Reshaping a nanobody against an Enterococcus leucine-rich repeat protein

Target sequence: MNTELENILTSEIDPLVSTFITRVVEPENQTAIQIKDRNLERCLKEHFGLSENEPITDKHMESLIVLDVSNQEIADLSGMEHAKNIENFRFNNNRVSDLSPLGELPNIKIIGADSNQISSLETLKDCPFT

Starting nanobody: QVQLVESGGGLVQAGGSLRLSCAVSGRTLGINLVGWFRQAPGKEREFVAGIHWISGRPYVADSAKGRFTISRDNAKNSVYLQMDSLKPEDTALYYCAAILNSGLYPRDSAENYDYWGQGTQVTVSS

Here is the predicted structure of the unmutated complex.
């Protein structure tokens, strides 16, 4: 396949062109998700098998059905709003106070939030769990 | 419900190779990791290798490093264990298993796996 064209491009601006070409071939339709809490980010990357330099994407978050991040010193659940399919989410023994990231998750069935710093459950009033 | 079906086992001479397959079907959304365990008669199930379902990052037990390779075929929803340089000590029933659950669980502990196949026998003669 067009080896001469690739050689010309490589020889002129090789370091940048090679990097760009590699990124263009990456799997498409993925959007990087920002996870503010360092401990939550670490747990999610470990769950997904990602290195520290690999981004968590919307596809990763959509794959979550069951997640347990209890006892991880987590304070901020920002980013969990992208876990659109999650059914069972446990974060017992953390430092969470704001549950707003969970407020519109349609499939939540089980929440484990014991021993946190939660003062209001208003966000969860519409969640479909018993 | 996730179903796991193993194939590719058999009888092979020491030094030989086999490729085990695990066909994954059913509700595959939410699978975290697929792994291979083995169990020799009278022994506990032992982790052999695992692969993260989405990232494709492999883990291989120390006893299998350099000899076994785990891979995933996205088009066929299948996981493969390529076993090379087989030894009589590799004789066992090989199970495919999947973790749906997530968290900081040891990936080499059988109790953390939610779904199991029926197993495929590998016998390595000396």
């Amino acid at each position: 396949m067009n080896t001469e064209l690739e050689n010309i491009l490589t020889s002129e601006i090789d370091p940048l062109v090679s990097t760009f070409i590699t990124r263009v071939v990456e799997p498409e339709n993925q959007t990087a998700i920002q996870i503010k809490d360092r401990n939550l980010e670490r747990c999610l990357k470990e769950h997904f098998g990602l290195s520290e330099n690999e981004p968590i994407t919307d596809k990763h978050m959509e794959s979550l059905i069951v997640l347990d991040v209890s006892n991880q010193e987590i304070a901020d659940l920002s980013g969990m709003e992208h876990a659109k399919n999650i059914e069972n989410f446990r974060f017992n023994n953390n430092r969470v106070s704001d549950l707003s990231p969970l407020g519109e998750l349609p499939n939540i069935k089980i929440i484990g939030a014991d021993s946190n710093q939660i003062s209001s459950l208003e966000t969860l009033k519409d969640c479909p769990f018993t | 419900q996730v179903q796991l079906v193993e194939s590719g086992g058999g009888l092979v001479q020491a030094g030989g190779s086999l490729r085990l397959s695990c066909a994954v079907s059913g509700r595959t959304l939410g699978i975290n990791l697929v792994g291979w365990f083995r169990q020799a008669p009278g022994k506990e199930r032992e982790f052999v290798a695992g692969i993260h379902w989405i990232s494709g990052r492999p883990y291989v037990a120390d006893s299998a490093k350099g000899r076994f390779t785990i891979s995933r075929d996205n088009a066929k929803n299948s996981v493969y264990l390529q076993m090379d340089s087989l030894k009589p000590e590799d004789t066992a029933l090989y199970y495919c298993a999947a973790i749906l659950n997530s968290g900081l669980y040891p990936r080499d502990s059988a109790e953390n796996y939610d779904y199991w196949g029926q197993g495929t026998q590998v016998t390595v003669s000396s």

The target comes from an Enterococcus leucine-rich repeat domain-containing protein. The site spans helical residues from Cys43 to Phe48, a loop at Gly49, a helix bearing His60 and Ser63, and a strand from Val66 to Asp68, with Glu87 nearby. All three nanobody binding loops, the CDRs, reach it.

Every structure and verdict here is computed, and none is a laboratory measurement. Each variant makes swaps in the incumbent, the best nanobody so far. Numbering is sequential along each chain, with no antibody scheme applied.

1. Problem: What do I54L and L104M do? Ile54 in CDR2 rests against target His60, and Leu104 in CDR3 against target Cys43 and Glu46. Solution: The variant scores above the start and becomes the incumbent. Leu54 keeps His60, Met104 keeps Cys43, and binder Asn32 gains hydrogen bonds to target His47. The reshaped hydrophobic side chains may let the loops settle better.

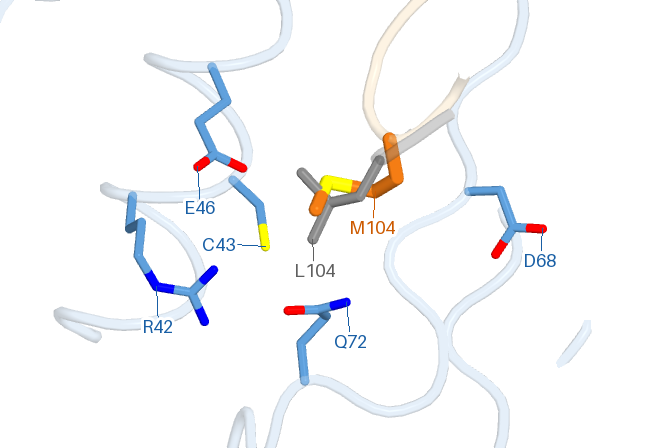
L104M near target Cys43 and Glu46, with the old side chain gray, the new one orange and target residues blue. The close-ups each come from a single predicted structure, whose polar contacts are dashed; the text follows the consensus of the predictions, so the two can differ.

2. Problem: How do G30L and N101V fare? Gly30 in CDR1 hydrogen-bonds to target Ser63, backbone to backbone, while Asn101 in CDR3 touches target Val66. Solution: They come out far behind in the prediction, without a reliable binding position. Leucine may crowd the close backbone approach, though valine could also be responsible.

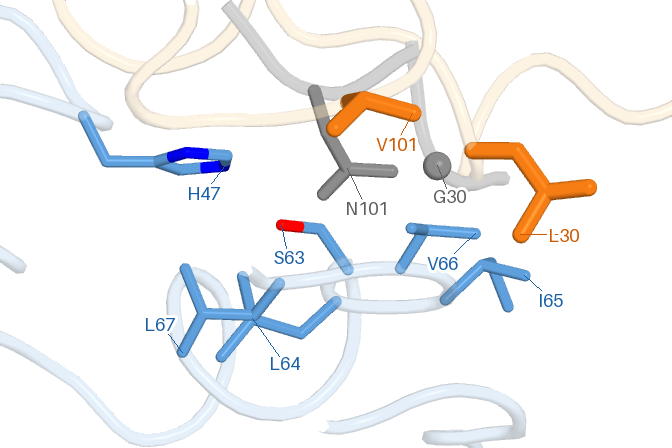
N101V and G30L overlaid on the earlier pose, near target Ser63 and Val66.

3. Problem: What about N32D, R57K and L100P? Asn32 in CDR1 hydrogen-bonds to target His47, Arg57 in CDR2 lies against target Gly49, and Leu100 in CDR3 grazes His47. Solution: The set is predicted to be very harmful, and placement becomes uncertain. Aspartate removes a hydrogen-bond donor and proline constrains the backbone; either might unsettle the loops.

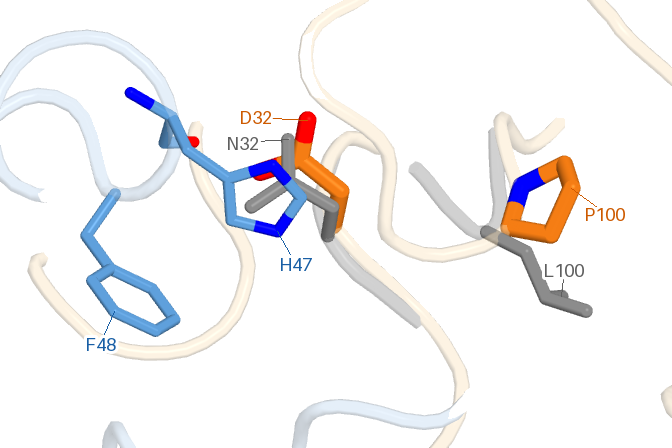
N32D and L100P overlaid on the earlier pose, beside target His47 and Phe48.

4. Problem: Where do N32S and Y105F lead? Asn32 bonds to the backbone and ring of target His47, and Tyr105 in CDR3 brushes target Asp68. Solution: The variant ranks worse. Ser32 only skims His47, and Phe105 has no lasting contact. Both positions lose touch with the target, but that alone need not explain the drop.

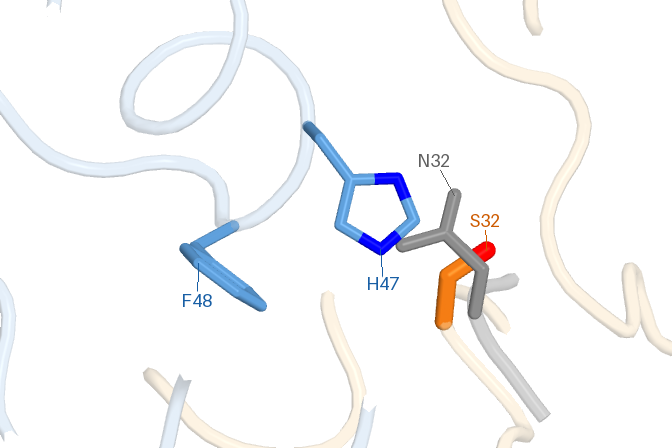
N32S beside target His47 and Phe48.

5. Problem: What happens with G30S and N101D, where glycine bonds to target Ser63 and asparagine meets target Val66? Solution: The pair scores far below the incumbent, with no dependable arrangement. Even serine may be too much at position 30, or aspartate may be unwelcome near the target's acidic Asp68.

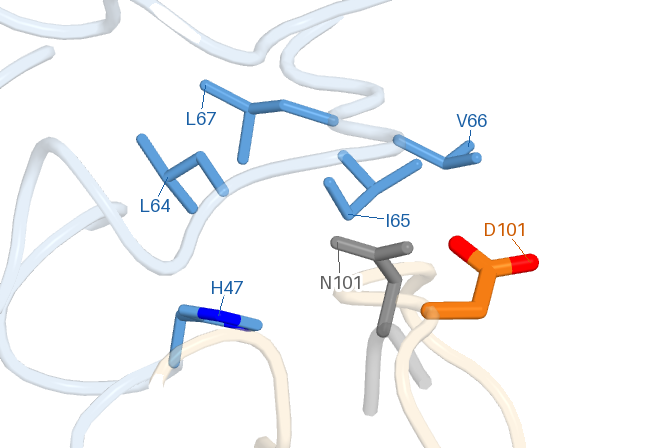
N101D near target Val66 and Leu67.

6. Problem: How do G30P, N32Q and S55Y play out? Gly30 bonds to target Ser63, Asn32 to target His47, and Ser55 in CDR2 to the backbone of target Phe48 and Gly49. Solution: They are predicted to be severely damaging, leaving the docking unresolved. Proline lacks a backbone NH, and both other side chains grow where space may be tight.

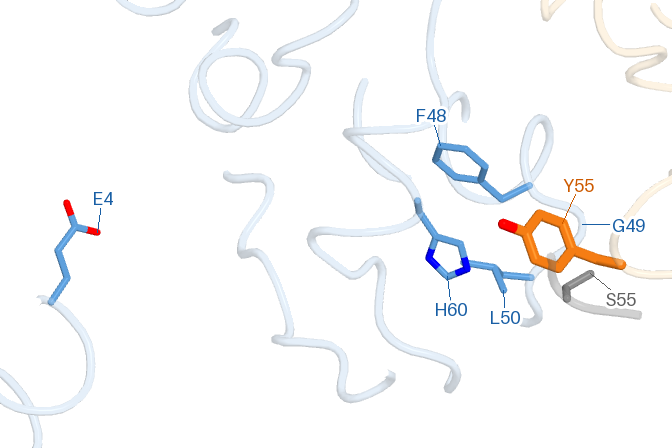
S55Y near target Phe48 and Gly49.

7. Problem: What comes of H52F, R57K, G103S and Y105I? His52 in CDR2 lies against target Phe48 and Gly49, and Arg57 against Gly49. Gly103 in CDR3 bonds through its backbone to target His47, and Tyr105 brushes target Asp68. Solution: This variant comes out far ahead in the prediction and takes over as incumbent.

The pose shifts. Phe52 keeps the same neighbours, Lys57 forms a salt bridge with target Glu54, Ser103 rests against His47, and Ile105 stays clear. Binder Leu100 and Asn101 gain contact with target Val66 and Leu67 respectively, and binder Ser102 bonds to the His47 backbone, although Ser55 loses its bond to Phe48. A better-seated CDR3 may explain the gain, but no single swap can claim it.

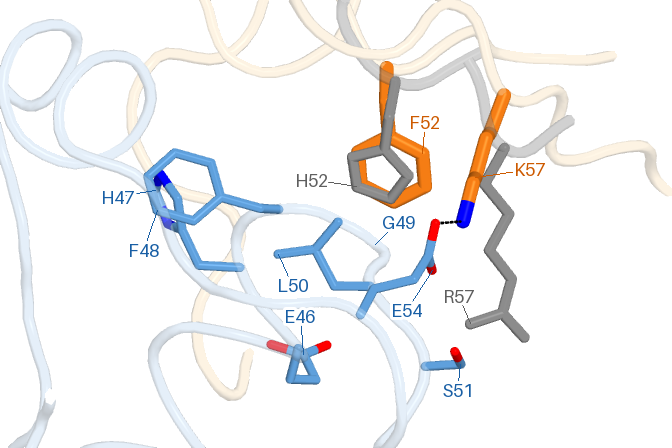
H52F and R57K near target Phe48, Gly49 and Glu54.

8. Problem: What is the effect of R27G and S102N? Arg27 in CDR1 forms a salt bridge with target Glu87, and Ser102 bonds to the backbone of target His47. Solution: The variant ranks far worse. Gly27 loses contact, Asn102 only grazes His47 and Val66, and the shifted pose costs binder Leu29, Leu100 and Asn101 some packing. Losing the charge pair and the serine bond probably outweighs Ser55 regaining Phe48.

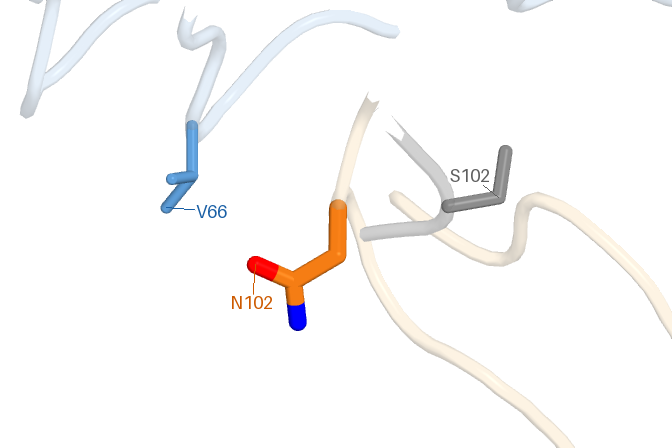
S102N near target Val66, with the old binder overlaid on the new pose.

9. Problem: How does the interface take L29R, K57G and N101I? Leu29 in CDR1 nestles against target Ile65 and Asn85, Lys57 pairs with target Glu54, and Asn101 touches target Val66 and Leu67. Solution: The prediction puts this far behind, with no convincing fit. Charged arginine plausibly suits Ile65 poorly, and branched isoleucine may sit awkwardly against the strand.

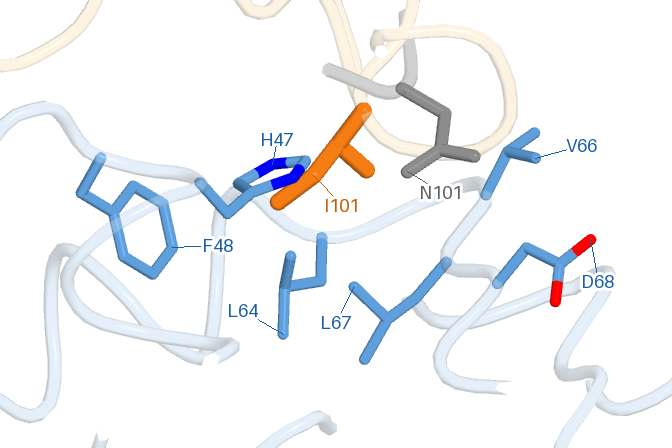
N101I overlaid on the earlier pose, near target Val66, Leu67 and Asp68.

10. Problem: What follows from N32G, F52H and S109T? Asn32 bonds to target His47, Phe52 lies against target Phe48 and Gly49, and Ser109 in CDR3 has no steady partner. Solution: The combination is predicted to be advantageous and becomes the incumbent.

Gly32 merely skims His47, and Thr109 stays clear. However, His52 bonds to the His47 backbone, and binder Ser55 bonds to both Phe48 and Gly49. Binder Lys57 trades its salt bridge for contact with Gly49, while Met104 loses a bond to target Glu46 and contact with target Gln72. Histidine offers a donor that phenylalanine lacks, and glycine may give it room.

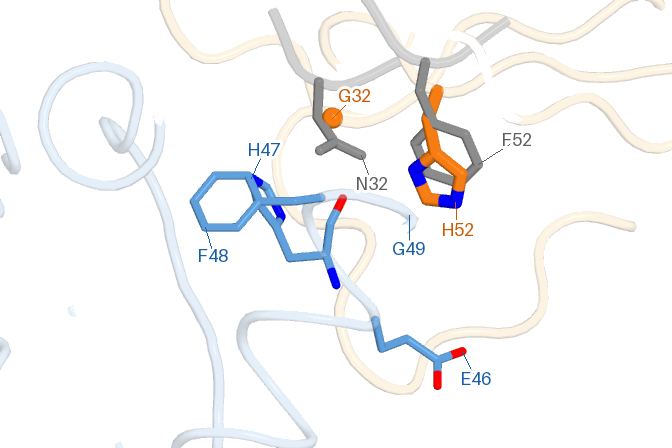
F52H and N32G beside target His47, Phe48 and Gly49.

11. Problem: What do G32E, L100P and M104L bring? Gly32 skims target His47, Leu100 touches target Val66, and Met104 covers target Cys43 and Glu46. Solution: They score far below the incumbent, and no trustworthy complex emerges. Leucine occupies position 104 in the starting complex, so the long, charged glutamate and rigid proline are likelier causes.

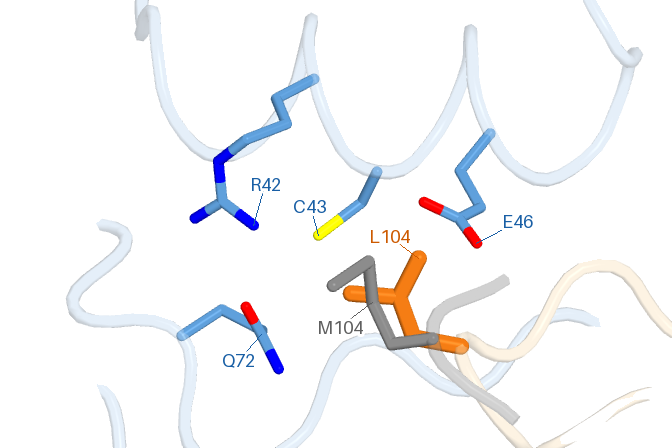
M104L overlaid on the earlier pose, near target Cys43 and Glu46.

12. Problem: How do S55Y and S103N compare? Ser55 bonds to the backbone of target Phe48 and Gly49, while Ser103 bonds to that of target Cys43 and touches His47. Solution: Both together are predicted to be very harmful, with the binder's position in doubt. Larger side chains probably cannot reproduce serine's short reach to the backbone.

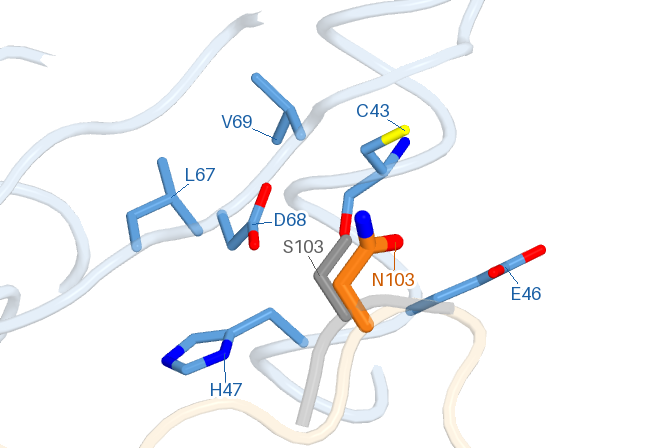
S103N near target Cys43 and His47.

13. Problem: What if G32N, H52F and S103G are combined? Gly32 skims target His47, His52 bonds to its backbone, and Ser103 bonds to target Cys43. Solution: The variant ranks far worse. Asn32 regains its His47 bonds, Gly103 bonds to His47, and Lys57 recovers its salt bridge. Yet the bonds from His52, Ser103 and Ser55 to the backbone of His47, Cys43 and Gly49 disappear, as does Leu100's contact with Val66. Those losses appear to matter more.

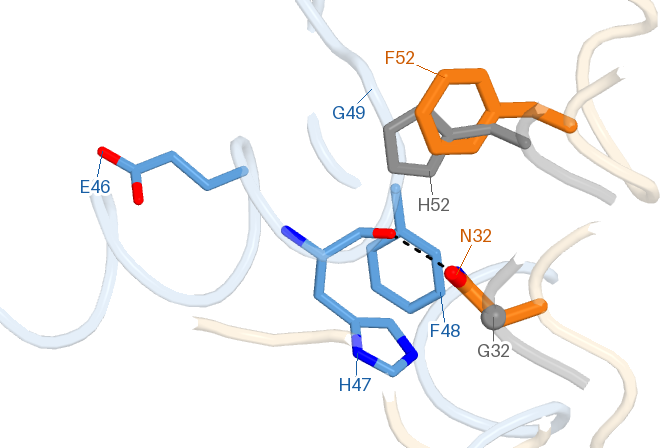
H52F and G32N beside target His47 and Phe48.

14. Problem: What results from L54W and R107N? Leu54 lies against target Phe48 and His60, and Arg107 in CDR3 brushes target Glu46. Solution: This pair lands far behind in the prediction. Trp54 touches Phe48 and target Ser63, Asn107 loses contact, and binder Gly30 loses its bond to Ser63. The large ring may displace CDR1, though the lost positive charge could also count.

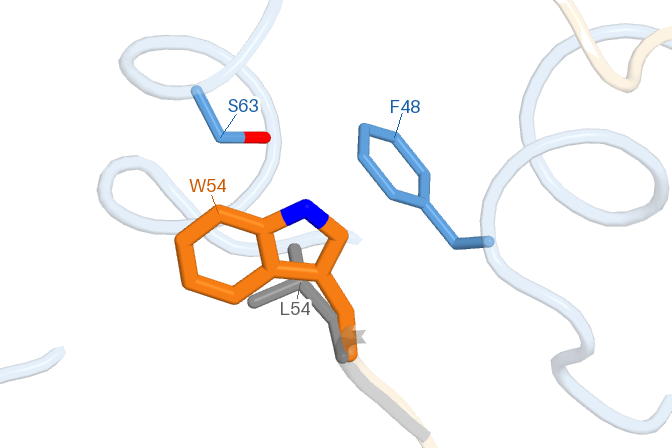
L54W near target Phe48 and Ser63, with the old binder overlaid on the new pose.

15. Problem: How are G30S and S102Q received? Gly30 bonds to target Ser63, and Ser102 to both the backbone and ring of target His47. Solution: They are predicted to be severely damaging, and the docking is unclear. Both add bulk where the chains seem to approach closely.

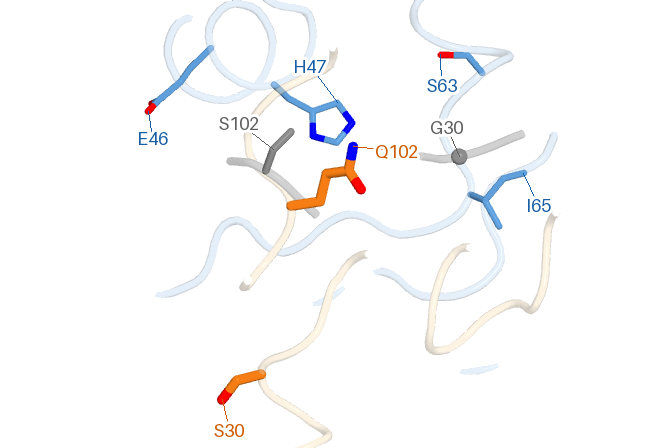
S102Q and G30S near target His47 and Ser63.

16. Problem: What about S55E, K57A, N101H and S102N? Ser55 bonds to target Phe48 and Gly49, and Lys57 touches Gly49. Asn101 lies along the target strand, bonding to the Asp68 backbone, and Ser102 bonds to target His47. Solution: The variant scores far below the incumbent, without a credible placement. Several closely fitted polar contacts are probably disturbed at once.

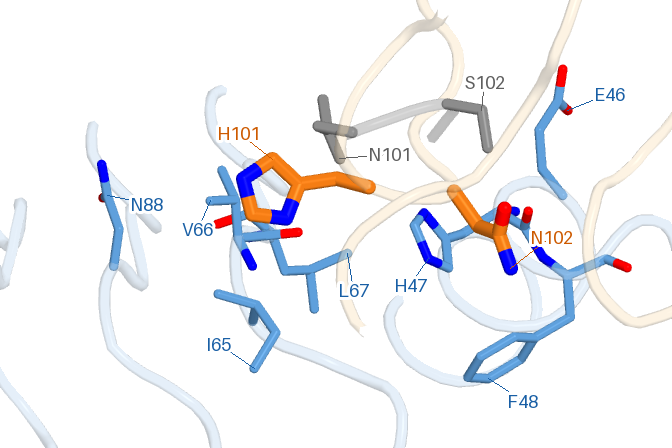
N101H and S102N overlaid on the earlier pose, near target His47, Val66 and Leu67.

17. Problem: How do S55Q, L100F, S102G and M104E fare? On the target, Ser55 bonds to Phe48 and Gly49, Leu100 touches Val66, Ser102 bonds to His47, and Met104 covers Cys43 and Glu46. Solution: The set ranks far worse, with no settled orientation. Glycine drops a hydroxyl, and Glu104 may repel Glu46, but the causes cannot be separated.

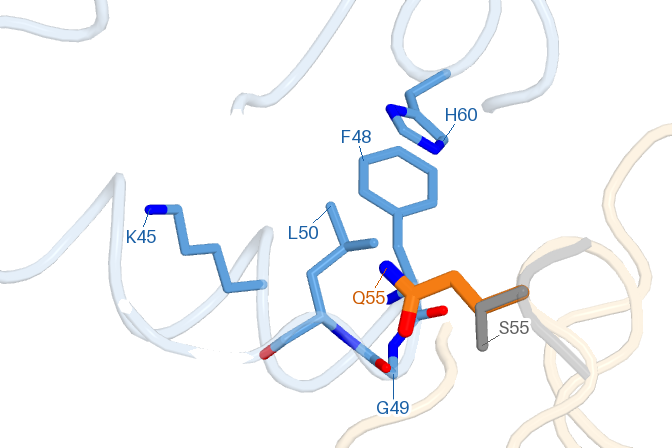
S55Q overlaid on the earlier pose, near target Phe48 and Gly49.

Variant 10 is the best overall, ranking far better than the start with a confidently predicted interface. It carries N32G, I54L, R57K, G103S, L104M, Y105I and S109T.

Final nanobody: QVQLVESGGGLVQAGGSLRLSCAVSGRTLGIGLVGWFRQAPGKEREFVAGIHWLSGKPYVADSAKGRFTISRDNAKNSVYLQMDSLKPEDTALYYCAAILNSSMIPRDTAENYDYWGQGTQVTVSS

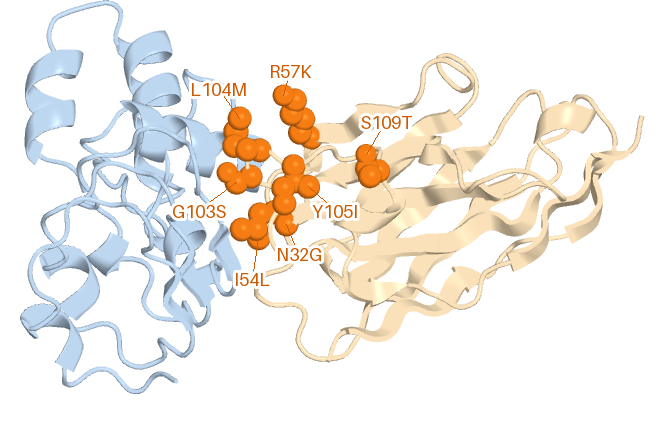
The final complex, with the target pale blue, the binder pale orange and side chains that differ from the start as orange spheres.

What does this target want? Since the swaps come in groups, preferences at single positions remain inferences. The predictions favor compact polar groups that reach exposed target backbone: binder His52 and Ser102 at His47, Ser55 at Phe48 and Gly49, Ser103 at Cys43, and Asn101 at Asp68. They also favor binder Gly30 against target Ser63, and glycine at position 32 when paired with His52.

Around these, the favored design places medium-sized hydrophobic side chains: Leu29 at target Ile65, Leu54 at Phe48 and His60, Leu100 at Val66, and Met104 at Cys43. Binder Arg27 keeps its salt bridge to target Glu87, whereas the one from Lys57 appears dispensable. The predictions argue against replacing Gly30, Ser55, Asn101 or Ser102, and against acidic side chains at 32, tryptophan at 54 or proline at 100.